# Tuning an antibody Fv against a bacterial YCII-related protein

The surface covered by this antibody is mostly helical, with a small nonpolar patch bordered by charged and polar side chains. It belongs to a bacterial YCII-related domain-containing protein. All structures and binding effects described here were computed, not measured.

Target sequence: MKFFLIELEYLVPLEKLDQAVPAHREFLQTLYDIGTLLLSGPKEPRNGGMIIAKSISLEKISETMKEDPFAKLGYANYKYTEFHPVKHQTFLKSWLES

Starting Fv: VH: EVQLVESGGGLVQPGGSLRLSCAASGFTSSDYYIHWVRQAPGKGLEWVASILPRESYISYADSVKGRFTISADTSKNTAYLQMNSLRAEDTAVYYCARGIQTKGGYTSGYLAYWGQGTLVTVSS VL: DIQMTQSPSSLSASVGDRVTITCRASQSIMLLLAWYQQKPGKAPKLLIYSASKLQSGVPSRFSGSRSGTDFTLTISSLQPEDFATYYCQQGFLLPFTFGQGTKVEIK

Backbone model:
Amino acid sequence: MKFFLIELEYLVPLEKLDQAVPAHREFLQTLYDIGTLLLSGPKEPRNGGMIIAKSISLEKISETMKEDPFAKLGYANYKYTEFHPVKHQTFLKSWLES
Amino acid sequence: EVQLVESGGGLVQPGGSLRLSCAASGFTSSDYYIHWVRQAPGKGLEWVASILPRESYISYADSVKGRFTISADTSKNTAYLQMNSLRAEDTAVYYCARGIQTKGGYTSGYLAYWGQGTLVTVSS
Amino acid sequence: DIQMTQSPSSLSASVGDRVTITCRASQSIMLLLAWYQQKPGKAPKLLIYSASKLQSGVPSRFSGSRSGTDFTLTISSLQPEDFATYYCQQGFLLPFTFGQGTKVEIK
């Protein structure tokens, strides 16, 4: 199991992005439901977003994220950073090991 | 129990104003999109406006933009629709609605919870 | 705006009939389609979300499917409580838009 920080950079004005936020969050919810995502949210200032995810590979998670409405609409770029969560709060252990 | 209760409907002349309220209970409304959807007598459904109070995301239908203002008072768990410059075509039952419950409190636009509706009649 | 074209506008059917209602989106909406049931004087009730997922408490005789931008609501065996008006709704882009409605009446 590999762990990723996924950084979104918004490519459109927030007014346009906001039209697709409900769909984007529905897509993210499908990934939360199967345990792929740990947490996500907009950056401050709101020029993008951050997602913490797990996957068997970069190829798998990047293919999955192509189904994001923001990706389908061309509203965001995605940057992937793999990291190793060697230190964490104990309540995260079940997510990290499942 | 999740509940939404609309109020503030009534009879108003063209050019007049009304403020509708959507009182929420059983959930923290600042965590959810609250949508206003209207239905003219004998007609279909039309989305009007949405607010996500925690993040201040607001959207309007073109037919109401500039005339209607959506807002929320998180301390009262209530959303509002301020309707100005009312026209005959604004005559409808106005519903507020919320999406499906999700992990983390954020919801989609699939409208699982609806209020009873409040009637707005714009007539001379 | 994404237009949702719903057909038929009305139909007559008997209890026990299989009923299908279709909805076509003017562009791709992925799977972001909902179906609602509405009875006179009542608010709409969510039946189906994500094109095919059954909302909690909705009978299994209701189902939804997708082929491209064409979406179908099926009632496998119509019951007396199913006589109502049905609406589709896209949830892909604001403004959210609804089909014109399909009234299902007793024959």

Numbering is sequential along each chain. Binder residues are marked VH or VL; unmarked residues are the target's.

At the start, VH Tyr33, VL Leu94 and VL Phe96 gathered around Pro22, while VH Glu55 formed a salt bridge with Arg25. VL Met30 and VL Phe92 covered a second patch around Pro69. Each mutant was compared with the template, the best design so far, and replaced it only if it improved on it.

## Mutant 1

VH S108Y/VL F92L was a much poorer predicted binder. VH Ser108 had only grazed Pro22 and Glu26, and the tyrosine leaned on Arg25 instead. VL Leu92 kept Leu73 but lost Pro69, and VL Leu32 lost Ala23, suggesting that the phenylalanine had filled this nonpolar patch better.

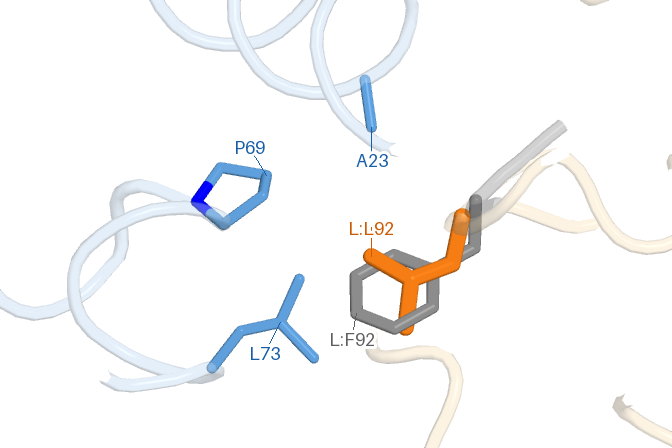
VL F92L near Ala23, Pro69 and Leu73, with the old side chain gray, the new one orange and target residues blue. The close-ups each come from a single predicted structure, whose polar contacts are dashed; the text counts only contacts that most of the models share.

## Mutant 2

With VH E55Q/Y57D, the modelled interaction became far weaker. No reliable pose emerged. Glutamine lacks the charge that paired with Arg25, and aspartate lacks the ring that rested against Val21 and Arg46; either loss could have mattered.

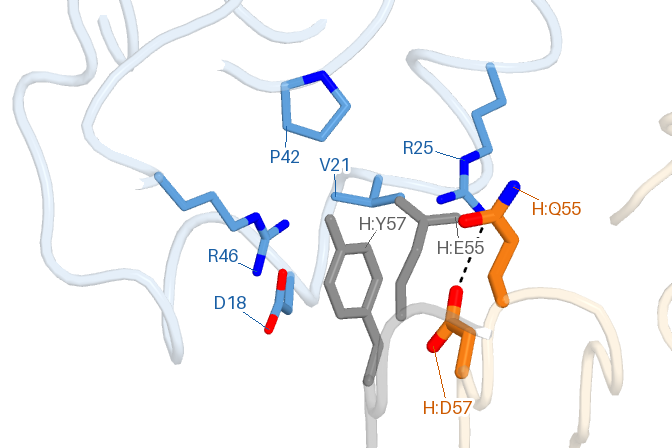
VH E55Q/Y57D near Val21, Arg25 and Arg46.

## Mutant 3

VH K103Y/Y110W left predicted binding essentially unchanged. VH Lys103 had only brushed Gln29 and Tyr32, and the tyrosine found no lasting contact. VH Trp110 preserved the ring contact with Glu26 and added a hydrogen bond to it, without net benefit. The template stayed.

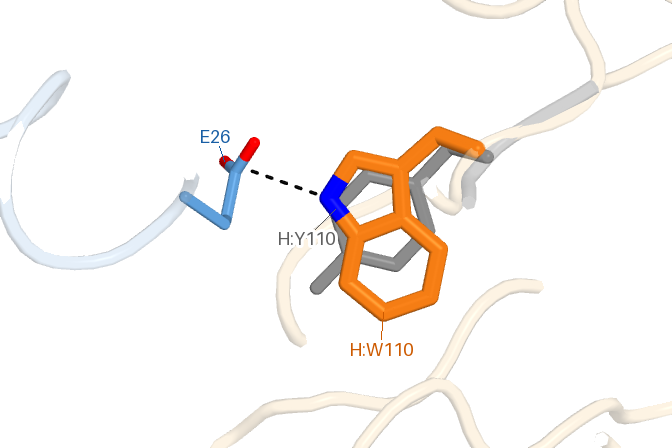
VH Y110W beside Glu26.

## Mutant 4

VH Y57W/S108A was predicted to weaken binding sharply. The tryptophan hydrogen-bonded to Asp18 and touched Pro22, but gave up the tyrosine's contacts with Val21 and Arg46. VH Tyr33 also lost Val21. VH Ala108 stayed as peripheral as the serine, so the larger ring is the likelier cause.

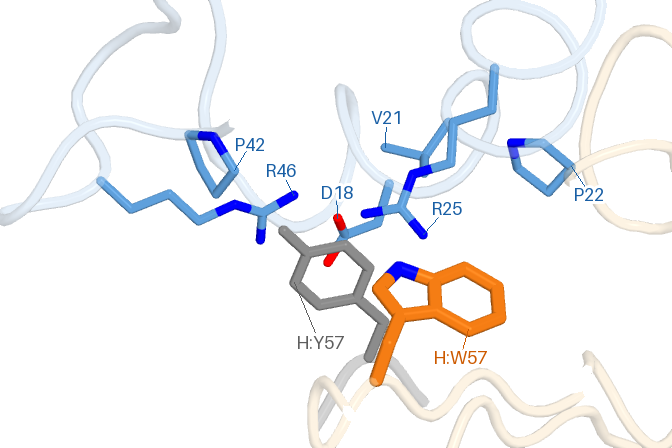
VH Y57W near Asp18, Val21, Pro22 and Arg46.

## Mutant 5

VH Y57R/VL L93F gave a far poorer predicted binder. The complex could not be modelled with confidence. Arginine near Arg25 and Arg46 may have been repelled, and phenylalanine may have been too bulky where VL Leu93 had met Gln19 and Ala20.

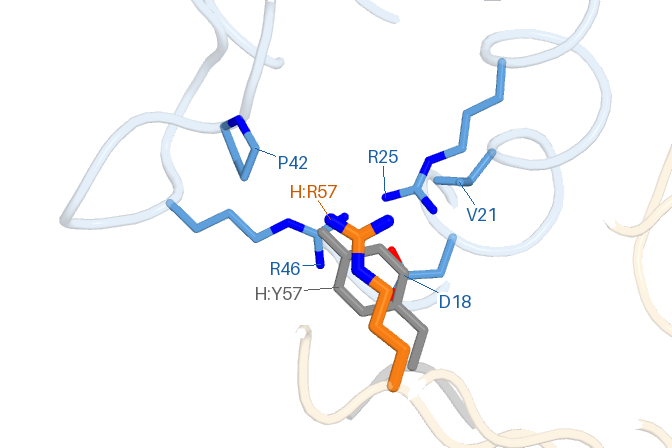
VH Y57R near Val21, Arg25 and Arg46.

## Mutant 6

VH S108W/VL L93Q greatly weakened the modelled interaction. Without a dependable pose, the reasons remain guesses: tryptophan may have crowded Pro22 and Glu26, while glutamine made the contact with Gln19 and Ala20 polar.

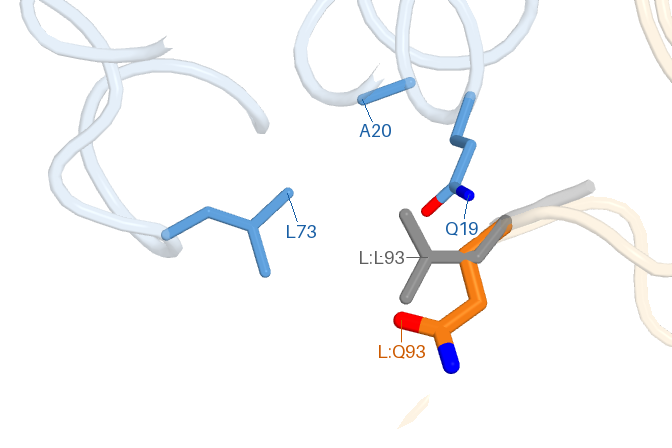
VL L93Q laid onto the template's pose, near Gln19, Ala20 and Leu73.

## Mutant 7

For VH S108Y/VL L94N, predicted binding fell steeply. VH Tyr108 now met Pro22 and Glu26, but VH Tyr57 lost Arg46. VL Asn94 kept the backbone hydrogen bond to Gln19, which needs no particular side chain, yet lost the leucine's contact with Pro22. The gains apparently could not offset these losses.

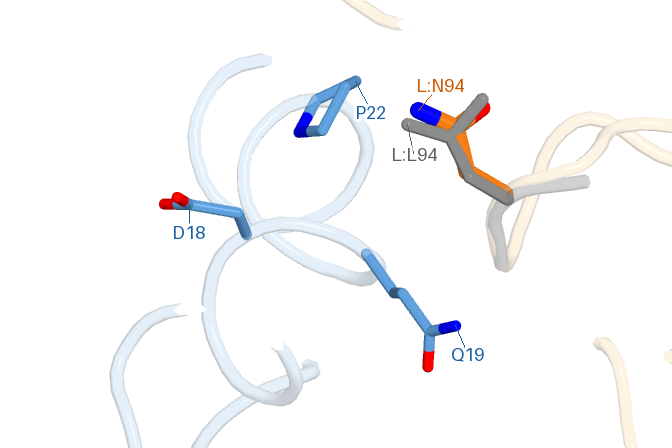
VL L94N near Asp18, Gln19 and Pro22.

## Mutant 8

VH S108T/G109I was a better predicted binder and became the template. Where serine had made only glancing contact, VH Thr108 hydrogen-bonded to Glu26 and the Pro22 backbone. VH Ile109 lay against both residues, which glycine had not steadily reached. Compact, branched side chains seemed to suit this spot, although neither mutation was tested alone. Meanwhile, VH Tyr33 shifted from Val21 and Pro22 to Arg25, and VH Tyr57 lost its hydrogen bond to Arg46.

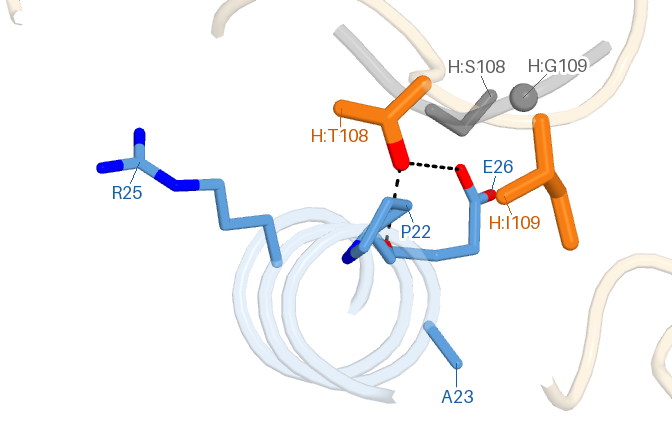
VH S108T/G109I near Pro22, Ala23, Arg25 and Glu26.

## Mutant 9

VH Y106L/VL L94S was predicted to weaken binding. VH Leu106 reached Arg25 and Tyr32, whereas the tyrosine had only skimmed Gln29, but neighboring hydrogen bonds to Gln29 and Asp33 disappeared. Like asparagine before it, VL Ser94 held Gln19 and lost Pro22, hinting that this position needs nonpolar bulk.

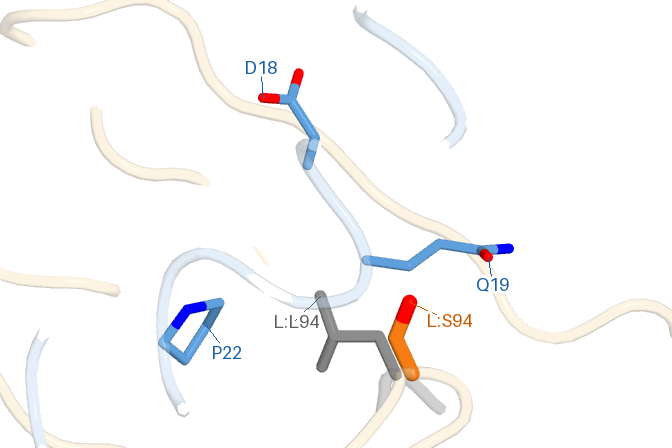
VL L94S near Asp18, Gln19 and Pro22.

## Mutant 10

The modelled interaction became much weaker with VH T102E/Y110F. VH Thr102 had hydrogen-bonded to Gln29 and Asp33; glutamate made no stable contact, plausibly because Asp33 repelled it. The backbone bonds from VH Gly104 to those residues also vanished. VH Phe110 still rested against Glu26, making the glutamate the stronger suspect.

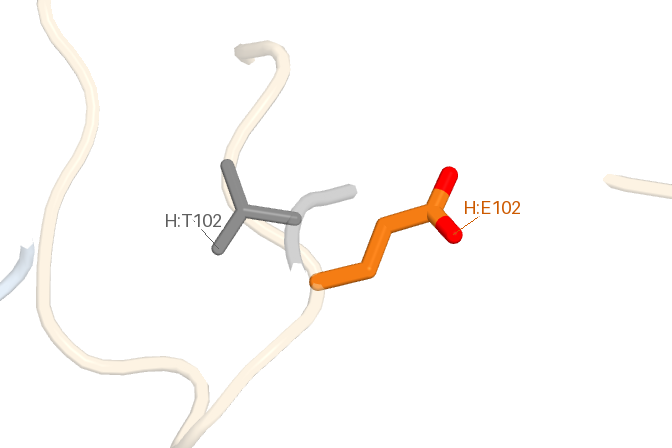
VH T102E, with the template laid onto the mutant's pose and no target residue close enough to draw.

## Mutant 11

VH Y33R/VL G91Y was a poorer predicted binder. A ring lying against Arg25 gave way to a like charge beside it, probably an unfavorable exchange. VL Tyr91 only grazed Ala23 and Glu26, adding little over glycine, and VH Thr102 and VH Gly104 lost their hydrogen bonds to Asp33.

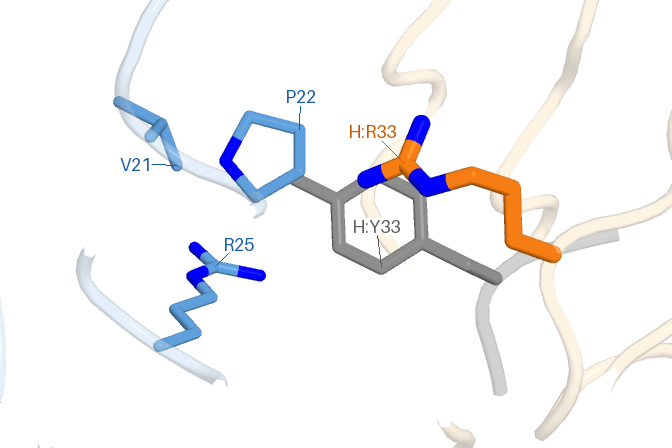
VH Y33R near Val21, Pro22 and Arg25.

## Mutant 12

With VH E55D/VL L32F, the modelled interaction grew stronger, and both mutations were carried forward. The shorter acid retained the Arg25 salt bridge. VL Leu32 had touched only Ala23 in the template, whereas phenylalanine also reached Glu26 and Pro69. This broader coverage may explain the gain, though the aspartate could have contributed.

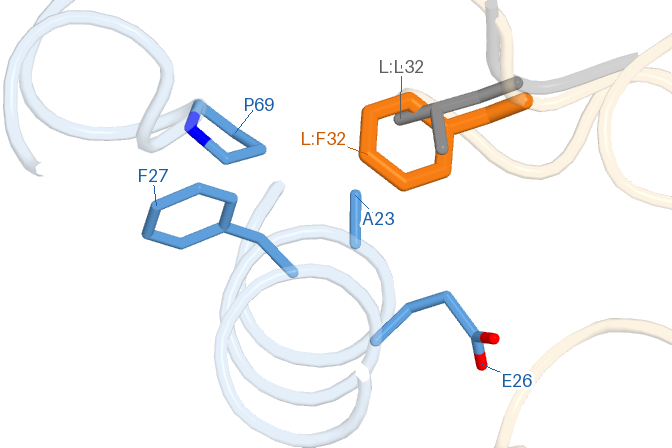
VL L32F near Ala23, Glu26, Phe27 and Pro69.

## Mutant 13

VH Y110K/VL L93N was predicted to weaken binding severely. No trustworthy pose was found. Although lysine might have paired with Glu26, the mutant gave up both the ring against that residue and the leucine against Gln19 and Ala20.

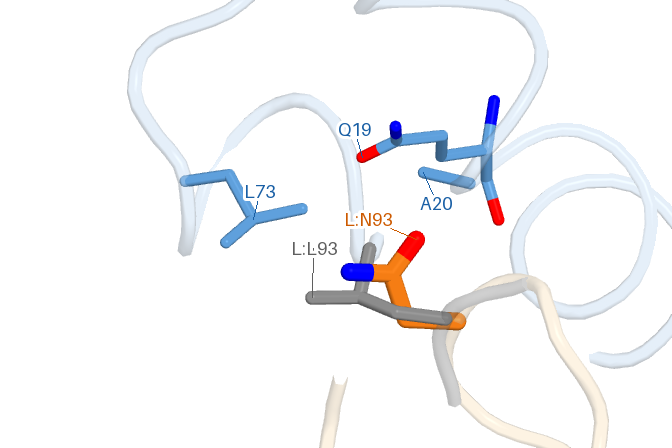
VL L93N laid onto the template's pose, near Gln19, Ala20 and Leu73.

## Mutant 14

VH T102H/I109N made a poorer predicted binder. Histidine touched Gln29 but did not reproduce threonine's hydrogen bonds to Gln29 and Asp33. Asparagine retained little of isoleucine's contact with Pro22 and Glu26. VH Gly104 and VH Thr108 lost backbone bonds too, suggesting that the CDR-H3 loop had loosened.

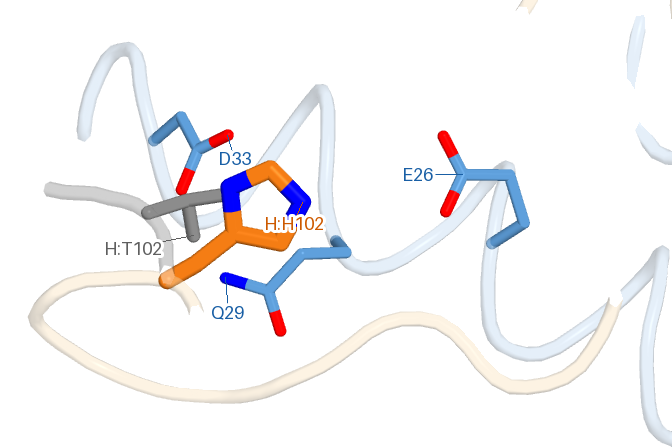
VH T102H near Glu26, Gln29 and Asp33.

## Mutant 15

VH D55E/VL F96Y weakened the modelled interaction. The restored glutamate still paired with Arg25, and the tyrosine, like phenylalanine, met Pro22. Elsewhere, VH Thr102 lost Asp33 and VH Gly104 lost Gln29. The contacts at the mutated positions do not explain the decline.

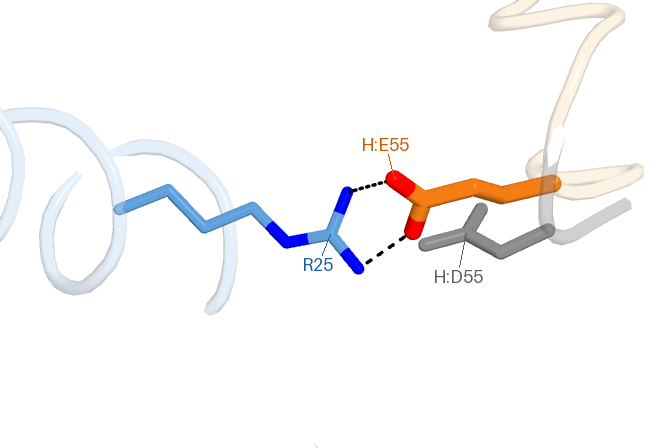
VH D55E beside Arg25.

## Mutant 16

Predicted binding dropped sharply with VH L52M/VL L93K. VH Met52, like the leucine, scarcely reached Arg25. VL Lys93 left Gln19 and Ala20 for Leu73, and VH Thr102 lost its bond to Gln29. Removing VL Leu93 was probably the costlier change.

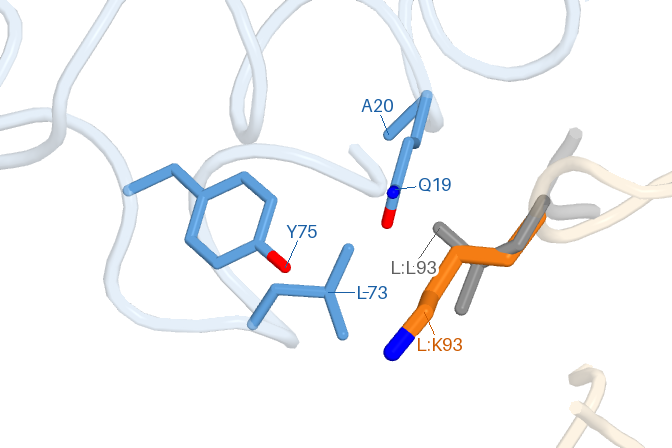
VL L93K near Gln19, Ala20, Leu73 and Tyr75.

## Mutant 17

VH Y57W/VL L93N was a much poorer predicted binder. In this template, VH Tyr57 touched Val21 and hydrogen-bonded to the Asp18 backbone; tryptophan traded these for Pro22. VL Asn93 gained a hydrogen bond to Gln19 but lost Ala20. Both mutations had appeared in earlier weakened mutants, so either could be responsible.

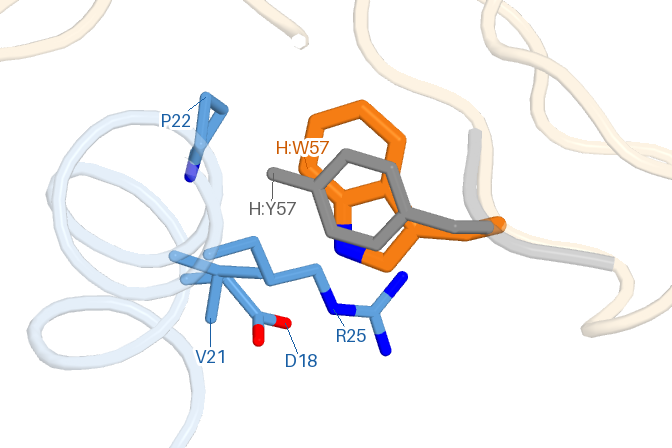
VH Y57W near Asp18, Val21, Pro22 and Arg25.

## Mutant 18

VH G104T/VL M30Q was predicted to strengthen binding and became the template. Glycine had bonded to Gln29 and Asp33 through its backbone alone. Threonine kept the backbone bond to Asp33, hydrogen-bonded to both through its side chain, and touched Tyr32. VL Gln30 gave up methionine's Pro69 contact but stayed against Lys72 and bonded to the Glu67 backbone. Both edges of the site therefore seemed to suit neutral polar groups.

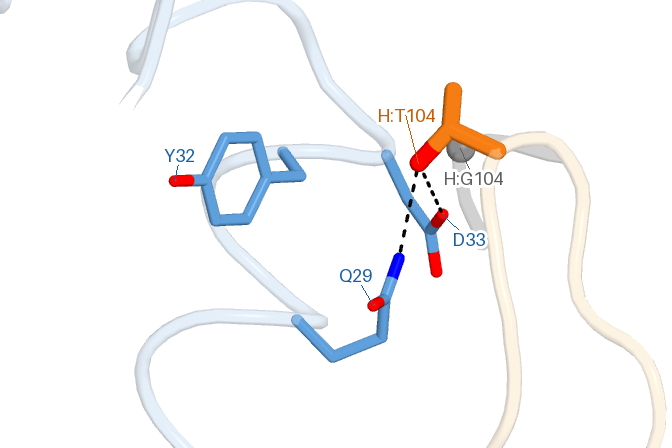
VH G104T near Gln29, Tyr32 and Asp33.

## The best design

Mutant 18 was the best overall, a far better predicted binder than the starting Fv, with a confidently modelled interface. It carried VH E55D/G104T/S108T/G109I and VL M30Q/L32F.

Final Fv: VH: EVQLVESGGGLVQPGGSLRLSCAASGFTSSDYYIHWVRQAPGKGLEWVASILPRDSYISYADSVKGRFTISADTSKNTAYLQMNSLRAEDTAVYYCARGIQTKTGYTTIYLAYWGQGTLVTVSS VL: DIQMTQSPSSLSASVGDRVTITCRASQSIQLFLAWYQQKPGKAPKLLIYSASKLQSGVPSRFSGSRSGTDFTLTISSLQPEDFATYYCQQGFLLPFTFGQGTKVEIK

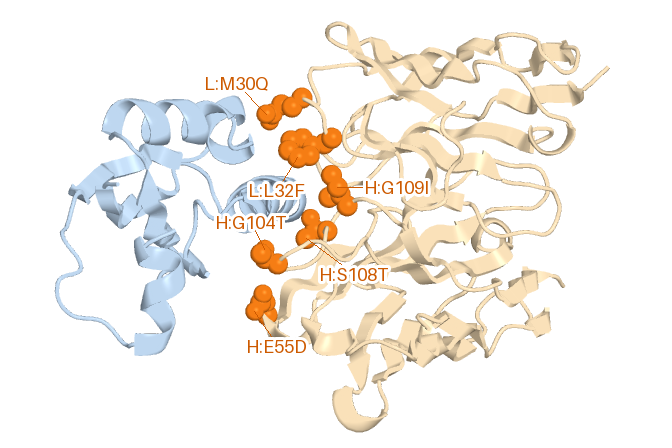
The final complex, with the target pale blue, the binder pale orange and side chains that differ from the start as orange spheres.

## What this target wants

Because mutations came in pairs, preferences at single positions remain inferences.

The predictions favor nonpolar cover over Gln19, Ala20, Pro22 and Ala23, continuing to Pro69 and Leu73. That means leucine at VL 93 and 94, phenylalanine at VL 32, 92 and 96, and isoleucine at VH 109.

Along Glu26, Gln29 and Asp33, they favor small hydrogen-bonding side chains, namely threonine at VH 102, 104 and 108, plus a ring at VH 110. Arg25 is suited by an acid at VH 55 and tyrosine at VH 33, and the Glu67 edge accommodates glutamine at VL 30.

They argue against like charges near Arg25 or Asp33, large rings at VH 108, and polar replacements at VL 93, VL 94 or VH 109. They also favor keeping VH Tyr57: although it was not among the final design's main contacts, every mutant that replaced it was a far poorer predicted binder.